# Side-chain swaps in a nanobody against a Rhizoctonia solani RNase H-like domain protein

The target was the reverse transcriptase/retrotransposon-derived protein RNase H-like domain-containing protein of Rhizoctonia solani.

Target sequence: MDQKKIEAVTSWPTPKTVKQVQAFLGFVNYLRRFIPNFSSVARPLHNLTRKETTWSWGNLEEAAFQELKVLVTKLPVLIHSNPGLPYYLETDASGVAMGAILSQQGSDNQLHPIAYMSKLFSGAEGNYNTHNKELLAIIKALEEWRIFLEATDKPSRCLQTTAT

Starting nanobody (both chains are numbered sequentially): EVQLVESGGGLVQPGGSLRLSCTASGMTFSNYLMGWYRQAPGNQRELAATIHSSGIAIYADSVKGRFTISRDKNTVYLQMNSLKPEDTAVYYCHLFEKSGDSPPRDYWGQGTQVTVSS

The two are predicted to dock like this:
Amino acid sequence: MDQKKIEAVTSWPTPKTVKQVQAFLGFVNYLRRFIPNFSSVARPLHNLTRKETTWSWGNLEEAAFQELKVLVTKLPVLIHSNPGLPYYLETDASGVAMGAILSQQGSDNQLHPIAYMSKLFSGAEGNYNTHNKELLAIIKALEEWRIFLEATDKPSRCLQTTAT
Amino acid sequence: EVQLVESGGGLVQPGGSLRLSCTASGMTFSNYLMGWYRQAPGNQRELAATIHSSGIAIYADSVKGRFTISRDKNTVYLQMNSLKPEDTAVYYCHLFEKSGDSPPRDYWGQGTQVTVSS
């Protein structure tokens, strides 16, 4: 990670307006693929940016702001992708959000993350049953990382099973 | 409209093999999961194996190493080896697709019986 970008986030003043929240979210959005559960953690701040929402900075918004700052300082060391190696995909779905991890096996034979994604379920998606949410998470993750998965010249990929 | 046509079920002794196939017609989408769910009497329907349109396969833990799913265009195949009595179930071909902003859609075959009995 760029250390200057991490320091900018940790020193970021508490937002007092919608524009200031949008600026913070725009900056940390650059890092969202490295932050597990970003959408769930950021939800109280995203809600403030909706047109119909009245500005209110309470305990939920302050906790989300501080947690995002902490998560940026604790980002795991991510390896660069190697298209010569198989990719491993892990997905998870909850009632409100999906998450995914794209990994490759390192020289230590352990999986090392390349990227994370997180998305809130929207509209009718929130009402899907658990099974359909898990399948939707898989499809969304494969669509998000299509460039990685299509660029490899290896014929086989290993995926961790996430469906029940 | 999408139609799923399955074949390949039957009766087999433990340790035997079967190969299921399912062909989808009328597909107009390119981002989907296609494979099999199974349902034994008195149980809930459960995933056995599914394959994404990119070729990435997903298996239930209970079938890993014994079942192999593959695809050729709009047909998927499930090679079932080392069959056990607990694999006895109705196997339903399943297609799950998500296109753009549209809601996802499920399609189901009529099911084919697989019976593993000595």

Every structure and binding outcome here came from computation, and nothing was measured.

## Round 1: Leu33Ala/Pro104Lys

Leu33Ala/Pro104Lys sent predicted binding sharply downward. The binder's Leu33, in CDR1, had rested on the target's helical Leu135, Ile138 and Ile139, while Pro104, in CDR3, had met target Tyr128. The variant could not be placed reliably. Alanine may have left a hydrophobic gap, or lysine may have loosened the loop. The starting design remained the parent sequence.

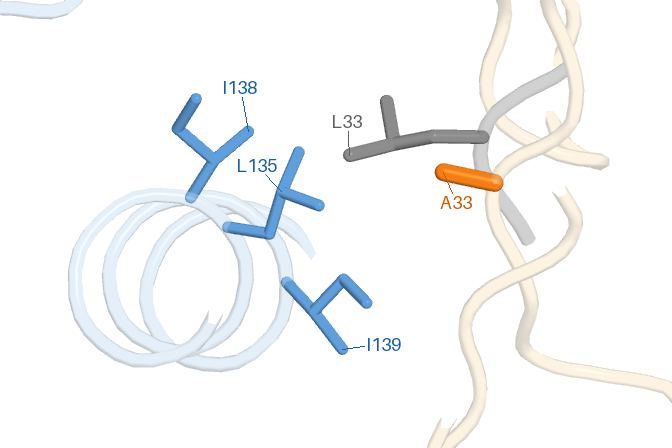
Leu33Ala, with the old side chain in gray, the new one in orange, and target Leu135, Ile138 and Ile139 in blue. In every panel, a dashed line is a polar contact in that particular model; the description keeps to bonds found in a majority of the models.

## Round 2: Ile58Val/Phe96Met

Introducing Ile58Val/Phe96Met brought a large decline in predicted binding. Ile58, in CDR2, had contacted target Ile138 and Thr161, and Phe96, in CDR3, had covered target Asn132, Leu135, Leu136 and Ile139. No dependable complex emerged, and both swaps were dropped. Since both kept nonpolar character, size and shape probably mattered too.

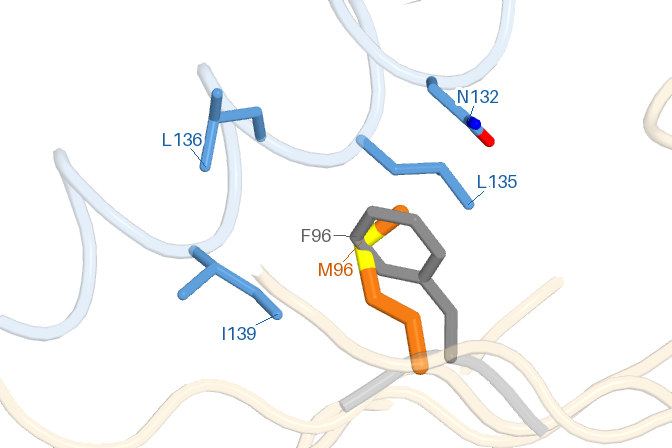
Phe96Met beside target Asn132, Leu135, Leu136 and Ile139.

## Round 3: Leu33Glu/Asp106Asn

There was reason to expect much weaker binding from Leu33Glu/Asp106Asn, so the parent sequence stood. Glutamate put a charge where leucine had met the target's hydrophobic helical patch, and burying an unpaired charge is usually costly. Asp106, in CDR3, had only grazed target Asn132. With the variant's placement uncertain, neither swap could be singled out.

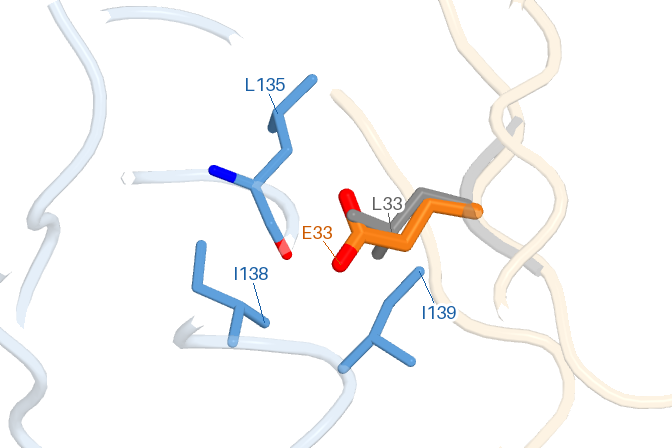
Leu33Glu overlaid on the earlier pose, with target Leu135, Ile138 and Ile139.

## Round 4: His52Tyr/Pro103Ile

The His52Tyr/Pro103Ile variant, set against the parent sequence, was a far weaker predicted binder and was discarded. His52, in CDR2, had leaned on target Leu142, and Pro103, in CDR3, had brushed target Tyr128. The new contacts could not be assigned. Crowding by the larger ring and loss of proline's backbone restraint were both plausible causes.

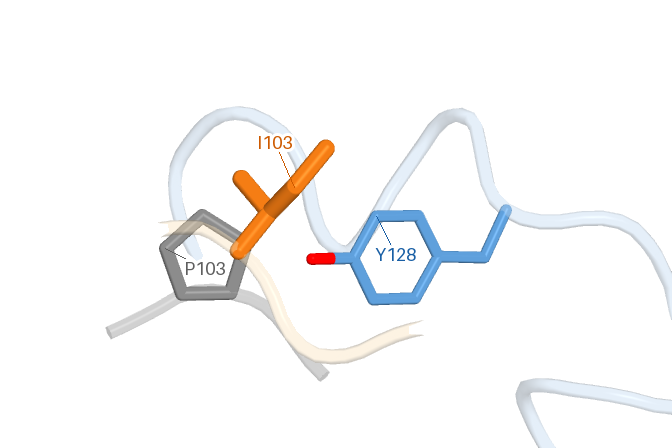
Pro103Ile overlaid on the earlier pose, with target Tyr128.

## Round 5: Phe96Val/Asp106Ser

For Phe96Val/Asp106Ser, the direction of predicted binding was downward, and the pair was left behind. The variant had no trustworthy orientation on the target. Valine was probably too short to span target Asn132, Leu135, Leu136 and Ile139 as phenylalanine had, although serine also removed a charge near target Asn132.

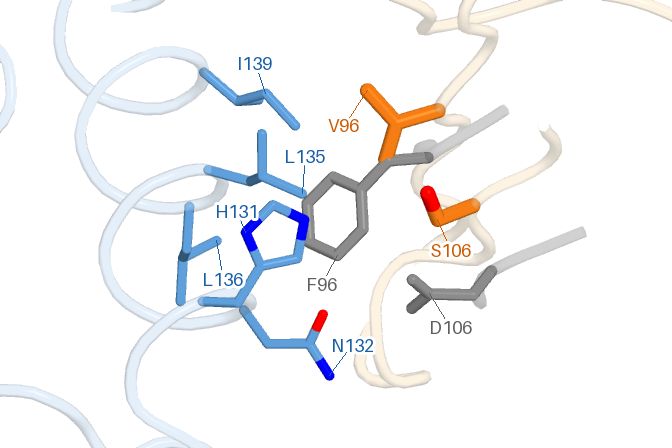
Phe96Val/Asp106Ser with target His131, Asn132, Leu135, Leu136 and Ile139.

## Round 6: Ile58Leu/Asp106Glu

Introducing Ile58Leu/Asp106Glu gave an improvement in predicted binding, and this variant became the parent sequence. The binder shifted on the target. Leu58 lay against target Leu142 and Cys158 instead of Ile138 and Thr161, while the binder's Ile56 lost contact with target Leu159.

Glu106 formed a hydrogen bond to target His131, where aspartate had only skimmed Asn132. Its extra methylene plausibly supplied the reach, but the gain belonged to the pair.

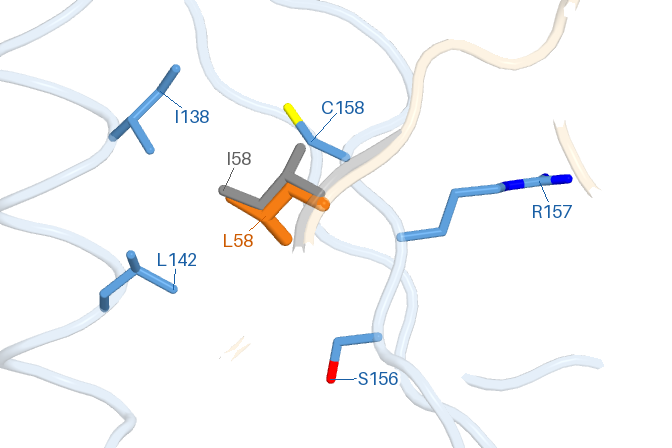
Ile58Leu, with the old binder overlaid on the new pose, near target Ile138, Leu142, Ser156, Arg157 and Cys158.

## Round 7: Leu58Trp/Tyr59Leu

Leu58Trp/Tyr59Leu, both in CDR2, was expected to weaken binding and was not kept. Trp58 lay along target Cys158, Leu159 and Gln160, giving up Leu142. Tyr59 had lightly touched target Arg157 and Cys158, whereas Leu59 found no consistent partner. Elsewhere, the binder's framework Tyr37 gained a hydrogen bond to target His131, and its Pro104 left target Asn132. The new contacts apparently did not repay the losses.

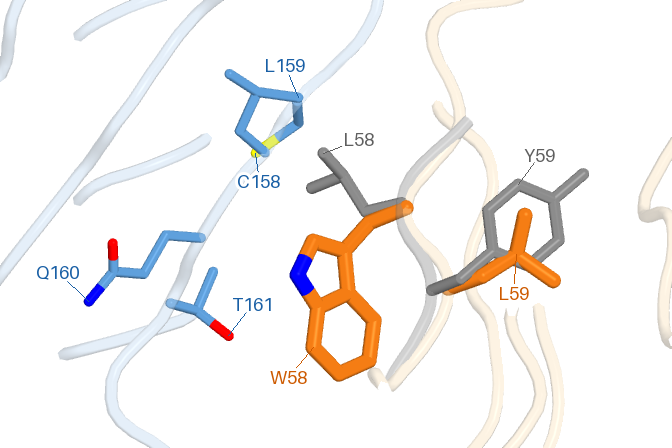
Leu58Trp/Tyr59Leu, with the old binder overlaid on the new pose, near target Cys158, Leu159, Gln160 and Thr161.

## Round 8: Asn31Val/Leu33Met/Pro103Val

Compared with the parent sequence, Asn31Val/Leu33Met/Pro103Val was a much weaker binder in the predictions and was set aside. Asn31, in CDR1, had hydrogen-bonded to target Glu143, which a valine side chain cannot do. Leu33 had sat against target Ile138 and Ile139, and Pro103 at the edge of target Tyr128. No reliable arrangement showed which change mattered most.

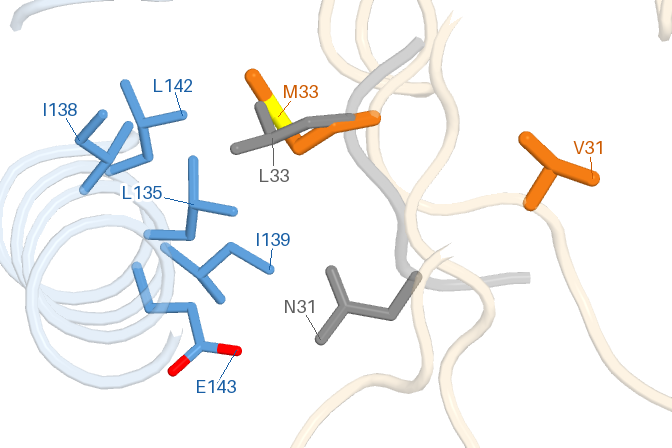
Asn31Val/Leu33Met overlaid on the earlier pose, with target Leu135, Ile138, Ile139, Leu142 and Glu143.

## Round 9: Asn31Leu/His94Tyr

Asn31Leu/His94Tyr moved computed binding steeply downward, leaving the parent sequence unchanged. Position 31 again lost the polar group suited to target Glu143. His94, in CDR3, had made only marginal contact with target His131 and Leu135, and tyrosine may have been too bulky there. The modelled complex was too uncertain to check either idea.

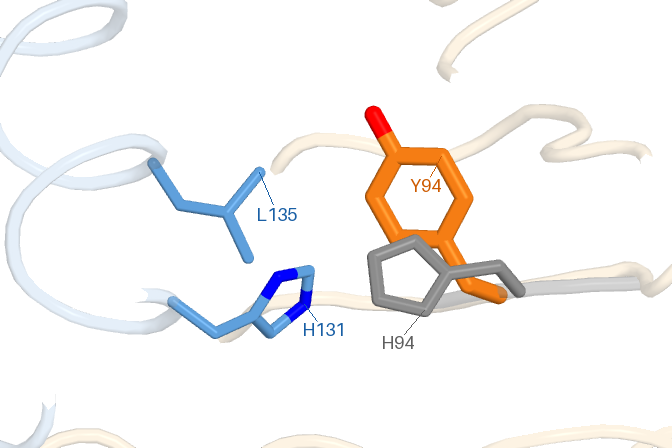
His94Tyr beside target His131 and Leu135.

## Round 10: Leu33Phe/Leu58Phe/Tyr59His

With Leu33Phe/Leu58Phe/Tyr59His came a large decline in predicted binding, and none of the swaps was retained. Rigid rings replaced Leu33, against target Ile138 and Ile139, and Leu58, against target Leu142 and Cys158. Histidine replaced a tyrosine on the fringe of target Arg157 and Cys158. Poor steric fit was possible, but the variant could not be positioned with confidence.

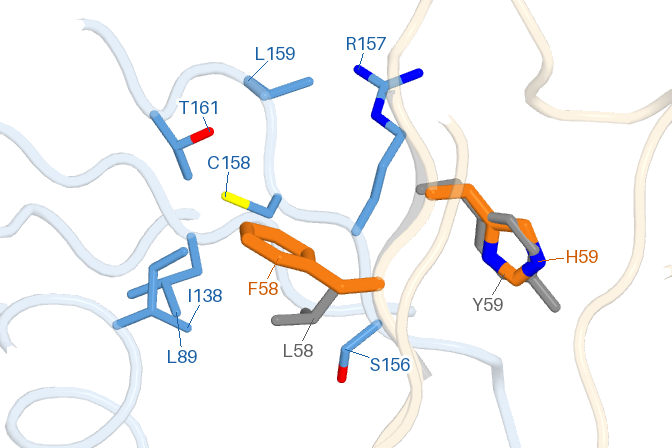
Leu58Phe/Tyr59His overlaid on the earlier pose, with target residues including Leu89, Ile138, Arg157 and Cys158.

## Round 11: Phe29Tyr/Tyr59Ala/Phe96Trp

There was reason to expect stronger binding from Phe29Tyr/Tyr59Ala/Phe96Trp, and all three swaps entered the parent sequence. Phe96 had contacted target Asn132, Leu135 and Ile139. Trp96 covered target Asn132, Leu135 and Leu136 and also hydrogen-bonded to Asn132. An indole offers a broad nonpolar face and an NH donor, which seemed to suit this mixed surface.

Ala59 made a backbone-to-backbone hydrogen bond with target Cys158, perhaps because a small side chain let the chains approach. Position 29, in CDR1, had no lasting target contact before or after, and the binder's Lys98 lost target Leu136. No swap's share of the gain was isolated.

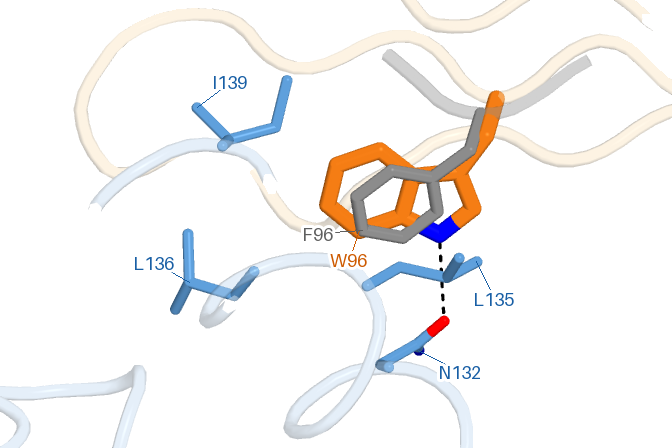
Phe96Trp with target Asn132, Leu135, Leu136 and Ile139.

## Round 12: Leu33Trp/Leu58Arg/Glu106Asn

The Leu33Trp/Leu58Arg/Glu106Asn variant was modelled as a far weaker binder than the parent sequence and went no further. Without a credible complex, only the old contacts offered clues. Tryptophan may have crowded target Leu135 and Ile139, while arginine brought charge to a position facing target Leu142, Ser156 and Cys158. Asparagine was probably too short for glutamate's bond to target His131.

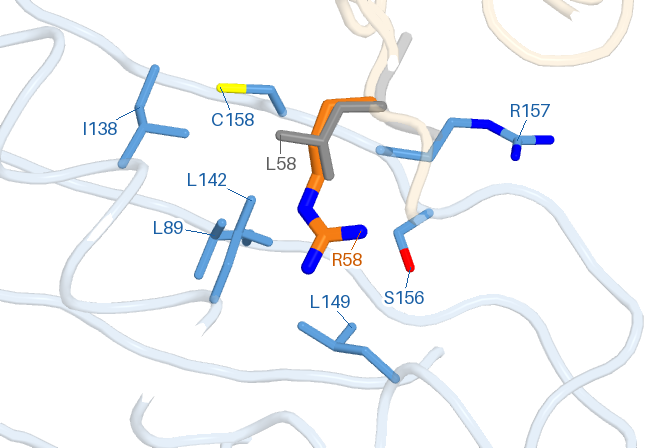
Leu58Arg overlaid on the earlier pose, with target residues including Leu142, Ser156 and Cys158.

## Round 13: Ile56Glu/Pro103Glu/Glu106Pro

Predicted binding went far downward with Ile56Glu/Pro103Glu/Glu106Pro, so the parent sequence stayed. Ile56, in CDR2, had rested against target Leu149. Glu56 instead met target Leu142 and hydrogen-bonded to target Ser156, which may not have offset placing a charge beside leucine. Position 103 still only brushed target Tyr128. Pro106 lost the bond to target His131 and merely grazed Asn132.

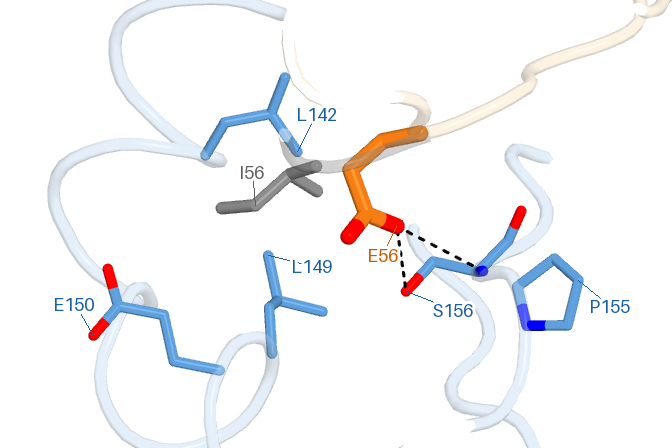
Ile56Glu with target Leu142, Leu149, Glu150, Pro155 and Ser156.

## Round 14: Asp101Gln/Glu106Gln

Introducing Asp101Gln/Glu106Gln produced a steep decline in computed binding, and the pair was rejected. Position 101, in CDR3, had no stable target contact in either form, and Gln106 still hydrogen-bonded to target His131, so the local contacts did not explain the result.

Elsewhere, binder Ala59 lost its backbone bond to target Cys158, and Trp96 its packing against target Asn132. Binder Leu58 and Lys64 gained contacts with target Leu159 and Cys158, respectively. Removing negative charge may have altered how the binder sat.

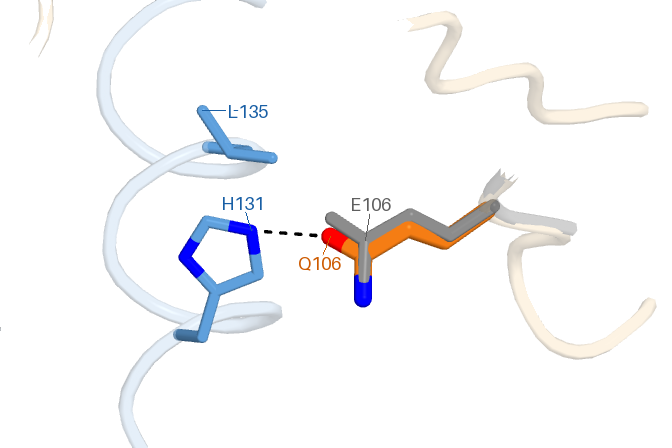
Glu106Gln beside target His131 and Leu135.

## Round 15: Ile56Trp/Leu58Phe

Ile56Trp/Leu58Phe was expected to leave binding about the same and was not adopted. Trp56 kept target Leu149 and added Tyr87, Leu142 and Ser156. Phe58 kept target Leu142 but exchanged Ser156 and Cys158 for Leu89 and Ile138. The backbone bond between binder Ala59 and target Cys158 disappeared, possibly cancelling the benefit of broader packing. Phe58 was thus tolerable here, suggesting that round 10's decline involved its companion swaps or its different parent sequence.

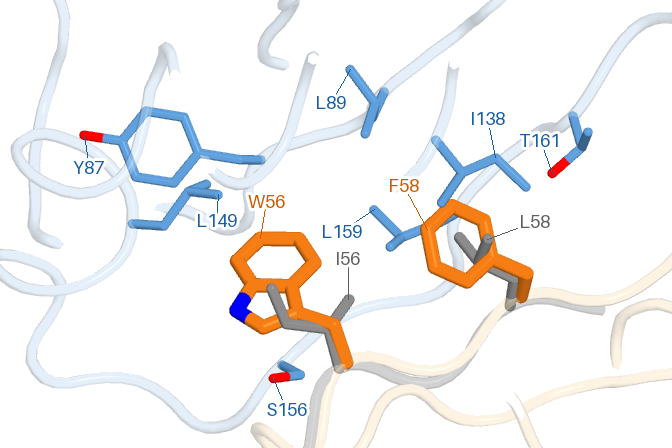
Ile56Trp/Leu58Phe, with the old binder overlaid on the new pose, near target residues including Tyr87, Leu89, Ile138, Leu149 and Ser156.

## Round 16: His94Gln/Lys98Tyr

The His94Gln/Lys98Tyr variant, set against the parent sequence, was a stronger predicted binder, and both swaps were kept. Gln94, like histidine, only skirted target His131 and Leu135. Lys98, in CDR3, had lain against target Tyr128, whereas Tyr98 settled on target Leu136 and Ile139 and hydrogen-bonded to target Glu125. A ring tipped with a hydroxyl plausibly suited this hydrophobic patch and its acidic neighbor, although Lys98Tyr was never tried alone.

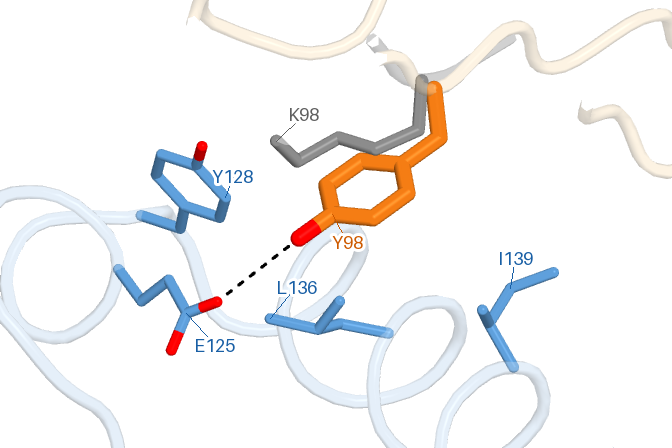
Lys98Tyr with target Glu125, Tyr128, Leu136 and Ile139.

## The design with Phe29Tyr/Ile58Leu/Tyr59Ala/His94Gln/Phe96Trp/Lys98Tyr/Asp106Glu

The best design overall combined the swaps from rounds 6, 11 and 16. It was predicted to bind far better than the starting nanobody, with moderate confidence in the modelled interface.

Final sequence: EVQLVESGGGLVQPGGSLRLSCTASGMTYSNYLMGWYRQAPGNQRELAATIHSSGIALAADSVKGRFTISRDKNTVYLQMNSLKPEDTAVYYCQLWEYSGDSPPREYWGQGTQVTVSS

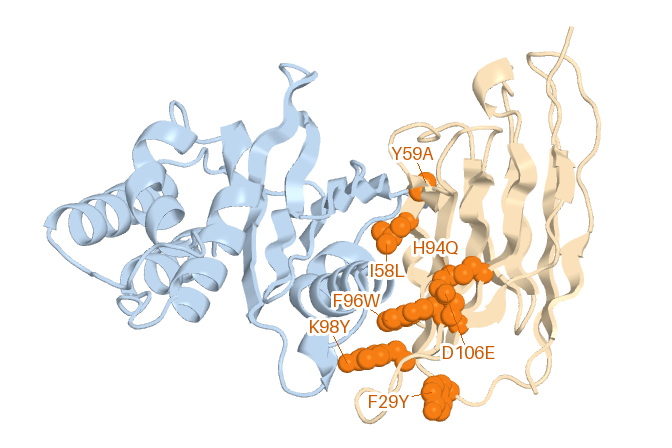
The final complex, with the target in pale blue, the binder in pale orange and side chains that differ from the start as orange spheres.

## What this target wanted from a binder

The predictions favored hydrophobic cover for the target's helical surface from Leu135 to Leu142. Binder Leu33 met target Leu135, Ile138 and Ile139, while binder His52 and Leu58 met target Leu142. Binder Ile56 extended the interface to target Leu149 and Glu150, and Pro104 to target Tyr128 and Asn132.

In CDR3, they favored aromatics that could also hydrogen-bond, with Trp96 reaching target Asn132 and Tyr98 reaching target Glu125, along with a long acidic Glu106 directed at target His131. A small residue at binder position 59 also accompanied a gain. All these swaps arrived in groups, so their individual value remained an inference.

The predictions argued against variants that replaced binder Leu33, shrank position 96, charged position 56 or 58, made Asn31 nonpolar, or removed CDR3's prolines or acidic residues. Larger aromatics at 56 and 58 together touched more of the target without improving predicted binding.